# Shaping a minibinder against a Megamonas protein

The target was a putative Se/S carrier protein-like domain-containing protein from Megamonas, possibly a single domain of it.

Target sequence: MSRLGKSLKLVITFDNPTHAFAFESACKKGNIAGRLLPVPVELTGGCGIGWTSKIEDKSIVEDFIKQNNLSVDHILELEF

Starting binder, 92 residues: SDEEAVEIFAEAQGEQMVEALKEIYMAARKKGIDISNMTKKDLVKIFKELGMPKNVAENLIEYMMEKVGMGEKEFIKLMRRALRSVAKKLNQ

Here is the predicted structure of the unmutated complex.
């Protein structure tokens, strides 16, 4: 990955903050590694909270979203 | 006080929790739920109105309780107070 401290990461965006907190709570219950982070509202079209994890976990996270019927806006791959 | 309840949530979850409380209040109003007498079952209904399956809503309630360090009865009283504060600000 980048030697400058940046790396490609999975970022989930949400339509509203309540969905972001619901996502985080579901992930903690299901032992899905990740964390909430601020995101620019211009990136999301509404909500200033996103959720991030290692890019290697993308398929696990996508399956978890489907299995738990979680509400998300975008699933992005961003370097930071 | 009711304002202190909002600060407790904000300190436990961050300032984005204040925006979530506003959305919870607006959904409660849409469902016709009296926030002064709101129960845990009412809060689940509010979260379902916001688009959550029941299990996701229950997980969120547990998560919020854990963050503020309170049992169910104390948490619901805190939530009522926070929602009253939000209602007051939105009506001003």
């Amino acid at each position: 990955m980048s030697r400058l401290g940046k790396s490609l990461k999975l970022v989930i965006t949400f339509d509203n903050p309540t969905h972001a907190f619901a996502f985080e709570s579901a992930c903690k219950k299901g032992n899905i590694a990740g964390r909430l982070l601020p995101v620019p509202v211009e990136l999301t079209g509404g909500c200033g909270i996103g959720w991030t994890s290692k890019i290697e976990d993308k398929s696990i996270v996508e399956d978890f979203i489907k299995q738990n019927n979680l509400s998300v806006d975008h699933i992005l791959e961003l370097e930071f | 006080s009711d304002e202190e309840a909002v600060e407790i949530f904000a300190e436990a979850q961050g300032e984005q929790m204040v925006e979530a409380l506003k959305e919870i209040y607006m959904a409660a109003r849409k469902k016709g739920i009296d926030i002064s007498n709101m129960t845990k079952k009412d809060l689940v209904k509010i979260f379902k109105e916001l688009g959550m399956p029941k299990n996701v809503a229950e997980n969120l309630i547990e998560y919020m309780m854990e963050k503020v360090g309170m049992g169910e009865k104390e948490f619901i009283k805190l939530m009522r107070r926070a929602l009253r504060s939000v209602a007051k600000k939105l009506n001003q």

The site centered on a target helix carrying T18, H19, F21, A22, S25 and K29, flanked by loop residues such as P17 and L70 and by strand residue I49. The binder's helix 2 lay against target F21, its helix 3 met target T18 and H19, and its helix 4 reached target S25, K29 and L70.

Nothing was measured in a laboratory: all structures and outcomes were computed predictions. Each trial was compared with the parent sequence, meaning the best design up to that point.

## 1. A20I+M52H

A20I+M52H in the binder was predicted to weaken binding greatly. Binder A20 had rested against target P17 and F21, and loop residue M52 against target T18 and A22. The variant could not be placed reliably. Crowding by isoleucine or the polarity of histidine could have been responsible.

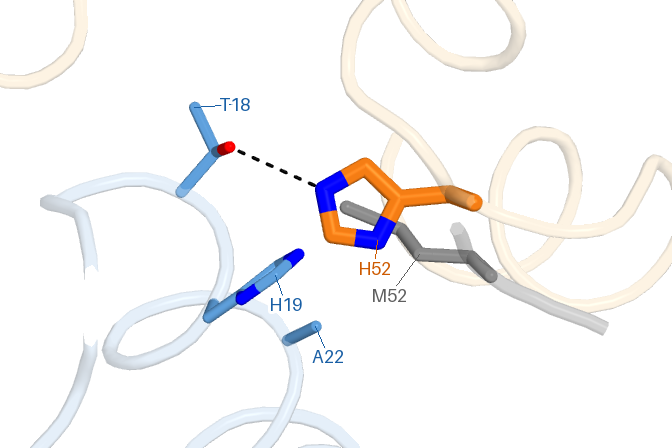
M52H near target T18, H19 and A22, with the old side chain gray, the new one orange and target residues blue. Dashes in these pictures mark polar contacts in a single prediction; only those that persist from model to model count as bonds in the text.

## 2. M17W

Carrying M17W, the binder was expected to bind far worse than the parent sequence. M17, in binder helix 2, had packed against target F21, and the variant gave no dependable complex. A large, rigid indole may not fit where flexible methionine did.

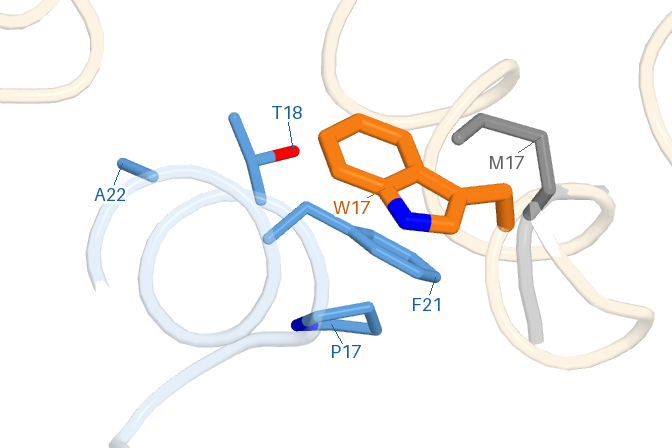
M17W overlaid on the parent pose, with target P17, T18, F21 and A22.

## 3. K48I+V56I

K48I+V56I was computed to be favorable for binding and was carried forward. Binder position 48 had no steady target contact before or after. In helix 4, I56 kept valine's contact with target L70, where its extra carbon may have improved hydrophobic packing, although neither substitution was tested alone.

Elsewhere, hydrogen bonds appeared from the binder's G51 backbone to target S71 and from binder N59 to target S25. Binder E62 lost its salt bridge to target K29, while binder M52 and Y63 let go of target T18 and K28, respectively.

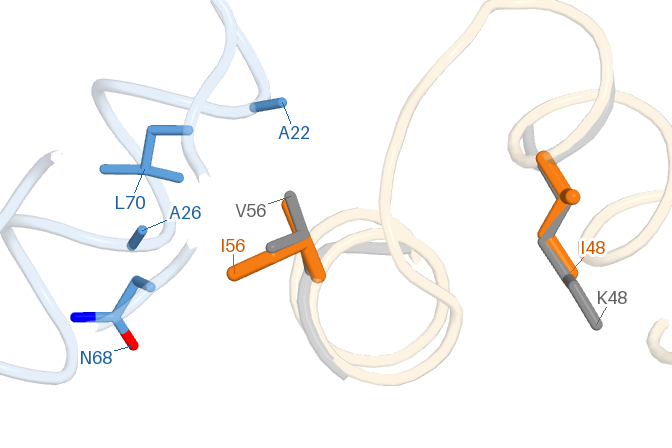
K48I+V56I, with target A22, A26, N68 and L70.

## 4. Q13F

The modeled complex suggested that Q13F tightened binding, and it joined the parent sequence. Glutamine in binder helix 1 had only grazed target F21, whereas phenylalanine packed against it. The new ring probably extended the hydrophobic cover around this aromatic side chain.

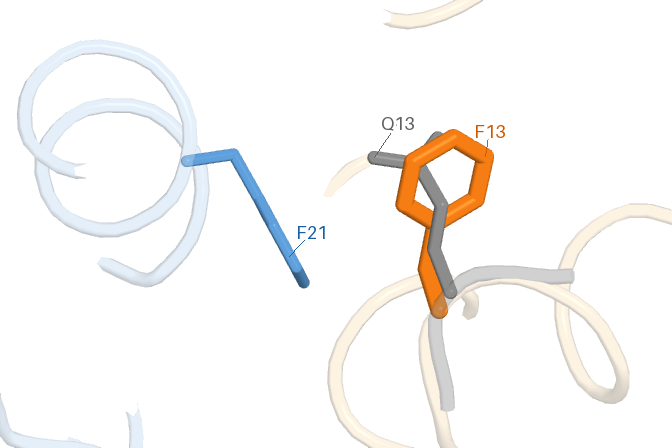
Q13F beside target F21.

## 5. M17F+Y63R

Built from the parent sequence, the M17F+Y63R variant was predicted to be much the weaker binder. Binder M17 had touched target F21, and Y63 in helix 4 had lain against target E24 and S25. No convincing arrangement emerged. A ring at binder position 17 may again have fitted poorly, but arginine's effect could not be separated.

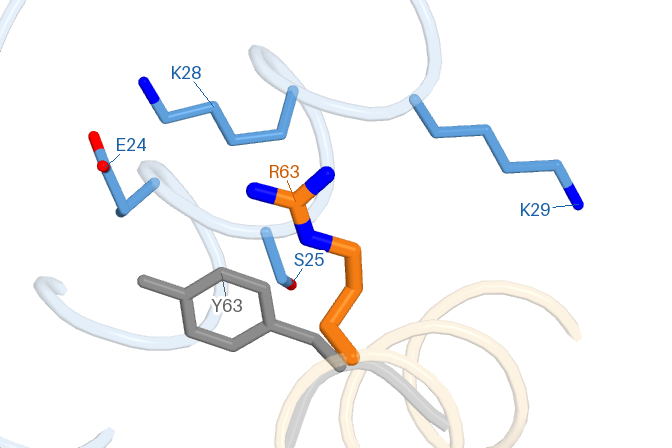
Y63R overlaid on the parent pose, with target E24, S25, K28 and K29.

## 6. F47L+N59A

F47L+N59A sharply weakened predicted binding. F47, in binder helix 3, had contacted target T18, while binder N59 had hydrogen-bonded to target S25 and leaned on K29. The variant's placement was uncertain. Alanine lacks asparagine's hydrogen-bonding amide, which offers one possible explanation.

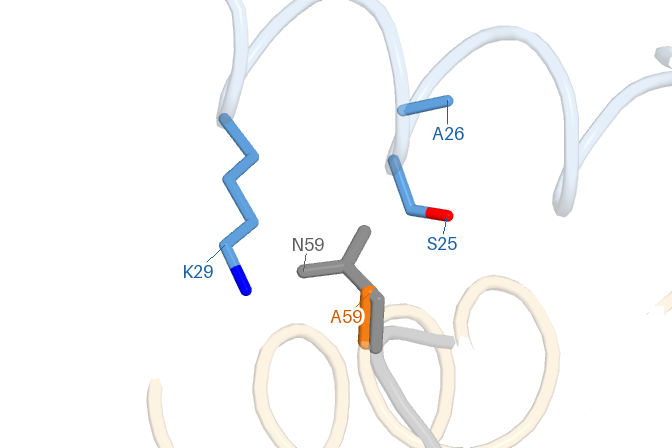
N59A overlaid on the parent pose, with target S25, A26 and K29.

## 7. M17I+P53H

With M17I+P53H, the binder was expected to bind far worse than the parent sequence. Binder position 17 still met target F21, and loop position 53 still met target N69. Despite gains near target N16, P17 and T18, the backbone hydrogen bond from binder G51 to target S71 disappeared. Replacing proline may have unsettled that loop, though branched isoleucine could also have contributed.

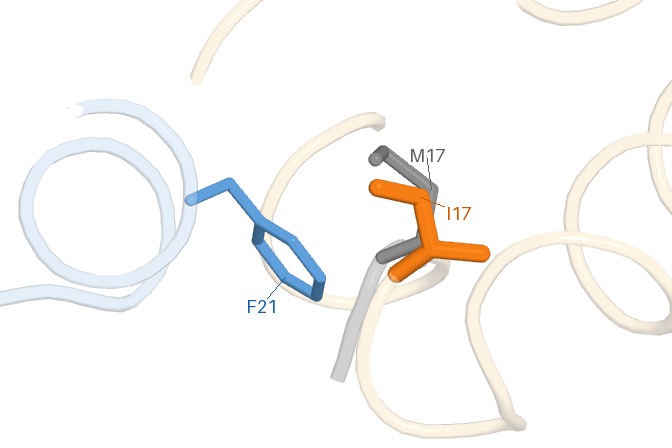
M17I beside target F21.

## 8. Q16Y+Y63P

Q16Y+Y63P was computed to be highly unfavorable for binding. Q16, in binder helix 2, had packed against target I49, and binder Y63 against target E24 and S25. The new contacts could not be trusted. Proline lacks a backbone amide hydrogen and may have disrupted helix 4.

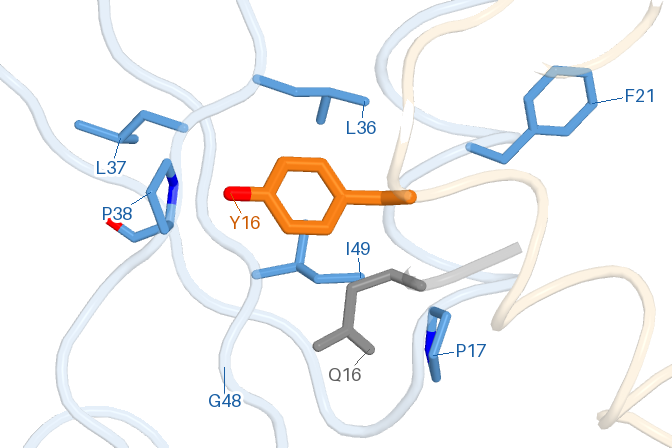
Q16Y among target residues including P17, F21, G48 and I49.

## 9. A20Y+N59H+L60Y

Modeling suggested that A20Y+N59H+L60Y loosened binding severely, leaving no well-defined complex. Binder A20 and L60 had both adjoined target F21, where bulky tyrosines may have lacked room. Histidine also replaced the binder asparagine that had hydrogen-bonded to target S25.

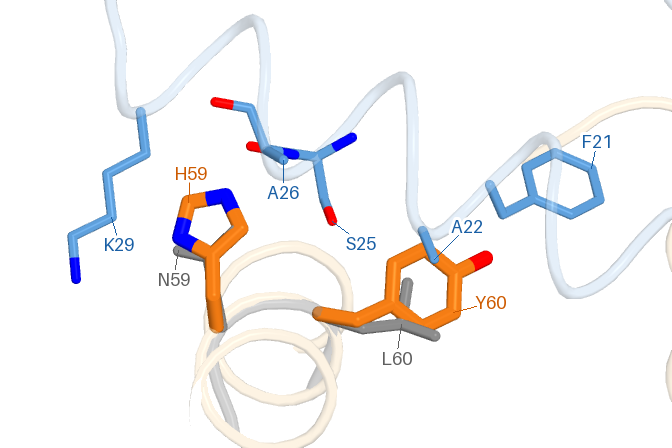
N59H+L60Y overlaid on the parent pose, with target F21, A22, S25, A26 and K29.

## 10. E3K+F47L+K73E

The E3K+F47L+K73E variant was the stronger predicted binder and became the parent sequence. Binder positions 3 and 73, in helices 1 and 5, had no persistent target contact in either design, and L47 only brushed target T18 where phenylalanine had packed. These contacts do not explain the gain. Tolerance of F47L here did cast suspicion on N59A in trial 6.

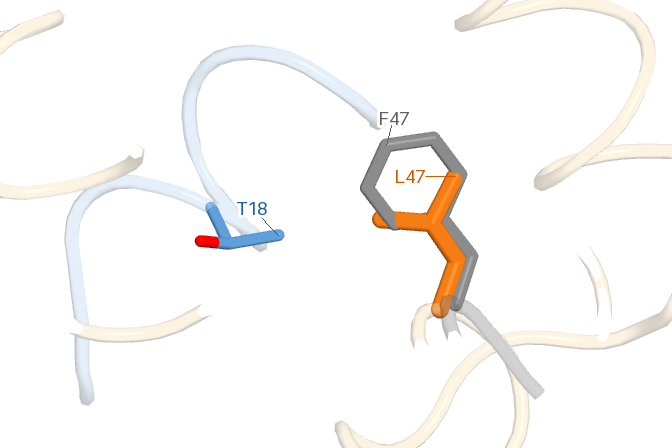
F47L beside target T18.

## 11. E23A

E23A in the binder left predicted binding about as it was and was not kept. The helix 2 glutamate had touched target N16 and hydrogen-bonded to the side chain and backbone of target T18. Alanine scarcely reached T18, while binder I56 gained contact with target A22. Those hydrogen bonds perhaps did little more than repay the cost of displacing water.

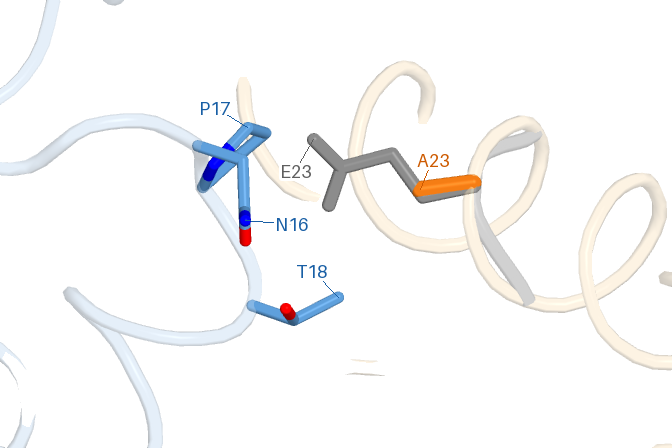
E23A, with target N16, P17 and T18.

## 12. L50R+G51H

Carrying L50R+G51H, the binder was predicted to bind worse than the parent sequence. Backbone hydrogen bonds from these positions to target H19 and S71 survived, but arginine, at the end of binder helix 3, lost leucine's packing against target T18. That loss, or reduced loop freedom without glycine, could explain the decline.

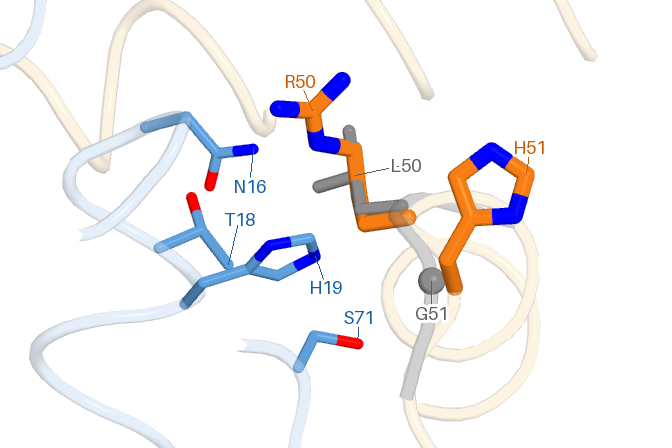
L50R+G51H, with target N16, T18, H19 and S71.

## 13. Q16K+A20F+M26E

Q16K+A20F+M26E, all in binder helix 2, was strongly unfavorable for modeled binding. Binder K16 left target F21, but reached G48 and hydrogen-bonded to the target's C47 backbone. Binder F20 added contact with target T18, and position 26 still had no steady partner. Helix 4 gained contacts too, but binder P53 lost target N69. The larger side chains may have shifted the binder, so added contacts need not mean a better fit.

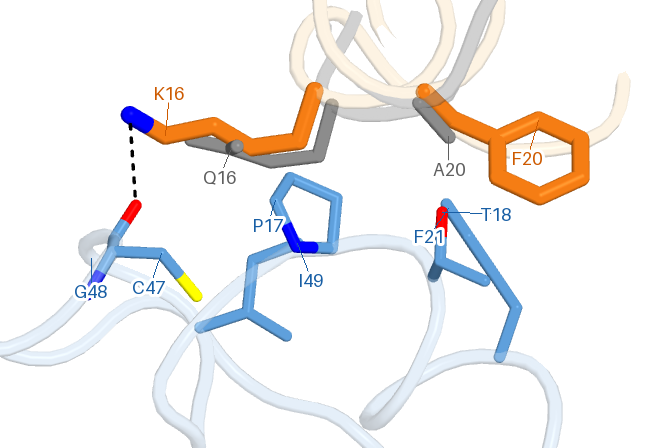
Q16K+A20F, with target P17, T18, F21, C47, G48 and I49.

## 14. P53A

The modeled complex suggested that P53A loosened binding greatly. Alanine lost proline's contact with target N69, and binder G51 lost its backbone hydrogen bond to target S71, as in trial 7. Proline's ring restricts the backbone and probably held this loop in a suitable shape.

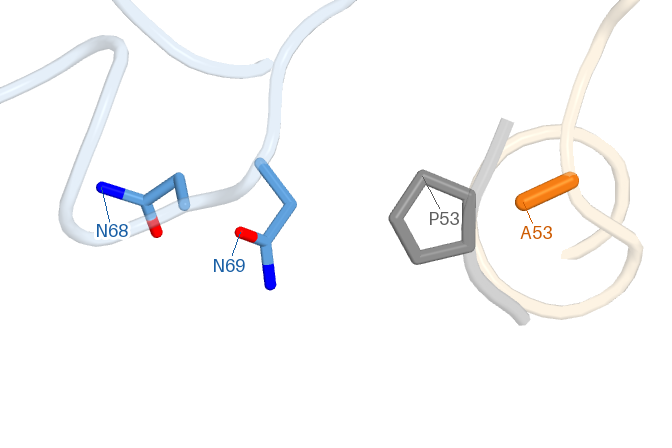
P53A beside target N68 and N69.

## 15. P53L

Made from the same parent sequence, the P53L variant was predicted to be by far the weaker binder. Proline had rested on target N69, but with leucine no reliable complex emerged. Together with P53A, this suggested a need for proline's geometry that hydrophobic bulk could not meet.

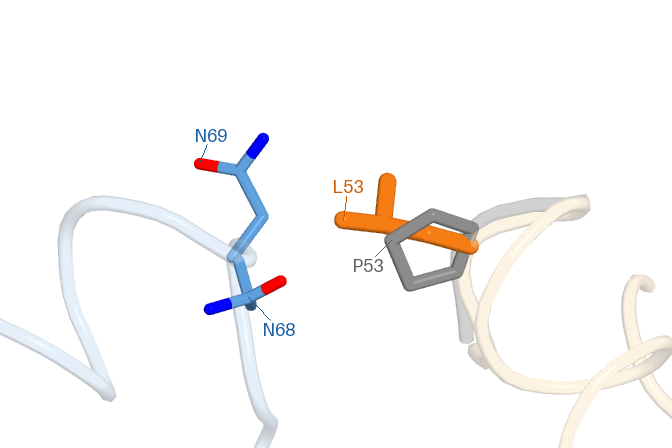
P53L overlaid on the parent pose, with target N68 and N69.

## 16. E19R+L47K+N59G

E19R+L47K+N59G was computed to weaken binding drastically, leaving the binder's position unresolved. Binder E19 and L47 had only skimmed target P17 and T18, whereas binder N59 had engaged target K29 and the S25 backbone. Glycine removed that side chain and may have destabilized helix 4, though the added positive charges could also have mattered.

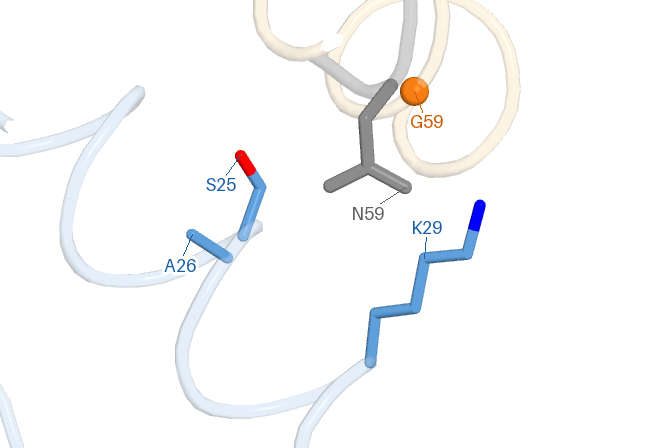
N59G overlaid on the parent pose, with target S25, A26 and K29.

## 17. F13W+G51H+L60Q

With F13W+G51H+L60Q, the binder was expected to bind far worse than the parent sequence. Binder F13 and L60 had packed around target F21, and binder G51 had hydrogen-bonded to target S71. No trustworthy arrangement remained. An oversized ring, a constrained loop or polar glutamine in a hydrophobic patch could each have contributed.

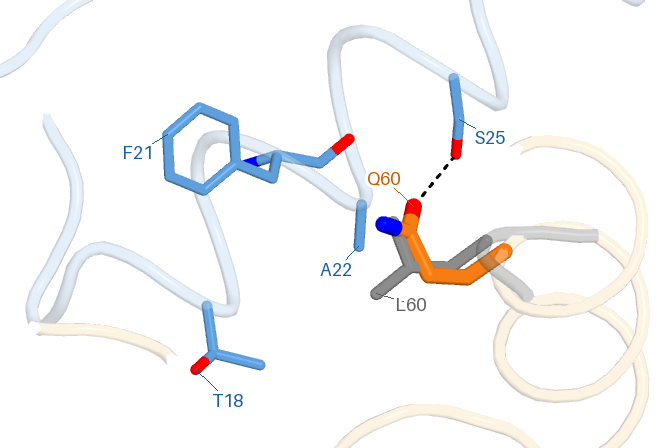
L60Q, with target T18, F21, A22 and S25.

## What the target wants from a binder

The best design came from trial 10 and carried E3K+Q13F+F47L+K48I+V56I+K73E. Its interface was confidently modeled, and it was predicted to bind far better than the start.

Final sequence: SDKEAVEIFAEAFGEQMVEALKEIYMAARKKGIDISNMTKKDLVKILIELGMPKNIAENLIEYMMEKVGMGEEEFIKLMRRALRSVAKKLNQ

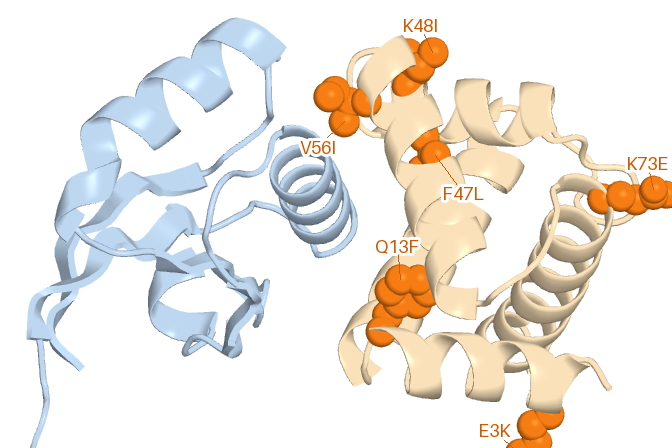
The final complex, with the target pale blue, the binder pale orange and side chains that differ from the start as orange spheres.

The predictions favored a close, largely hydrophobic fit around target F21, built from binder F13, Q16, M17, A20 and L60. Phenylalanine at 13 was the only gain isolated by a single substitution. Flexible methionine at 17, small alanine at 20 and aliphatic leucine at 60 appeared preferable, although most of that evidence came from combined substitutions.

Beside this patch, they favored proline at binder position 53 against target N69, with binder G51 bonding through its backbone to target S71. Less certainly, they favored aliphatic side chains at binder positions 50 and 56, against target T18 and L70, and a hydrogen-bonding asparagine at 59 facing target S25. The hydrogen bonds of binder E23 seemed dispensable.

The predictions argued most directly against tryptophan at binder position 17 and against replacing P53. More tentatively, they discouraged bulk at 20, polar groups at 60, loss of the amide at 59 and proline within helix 4.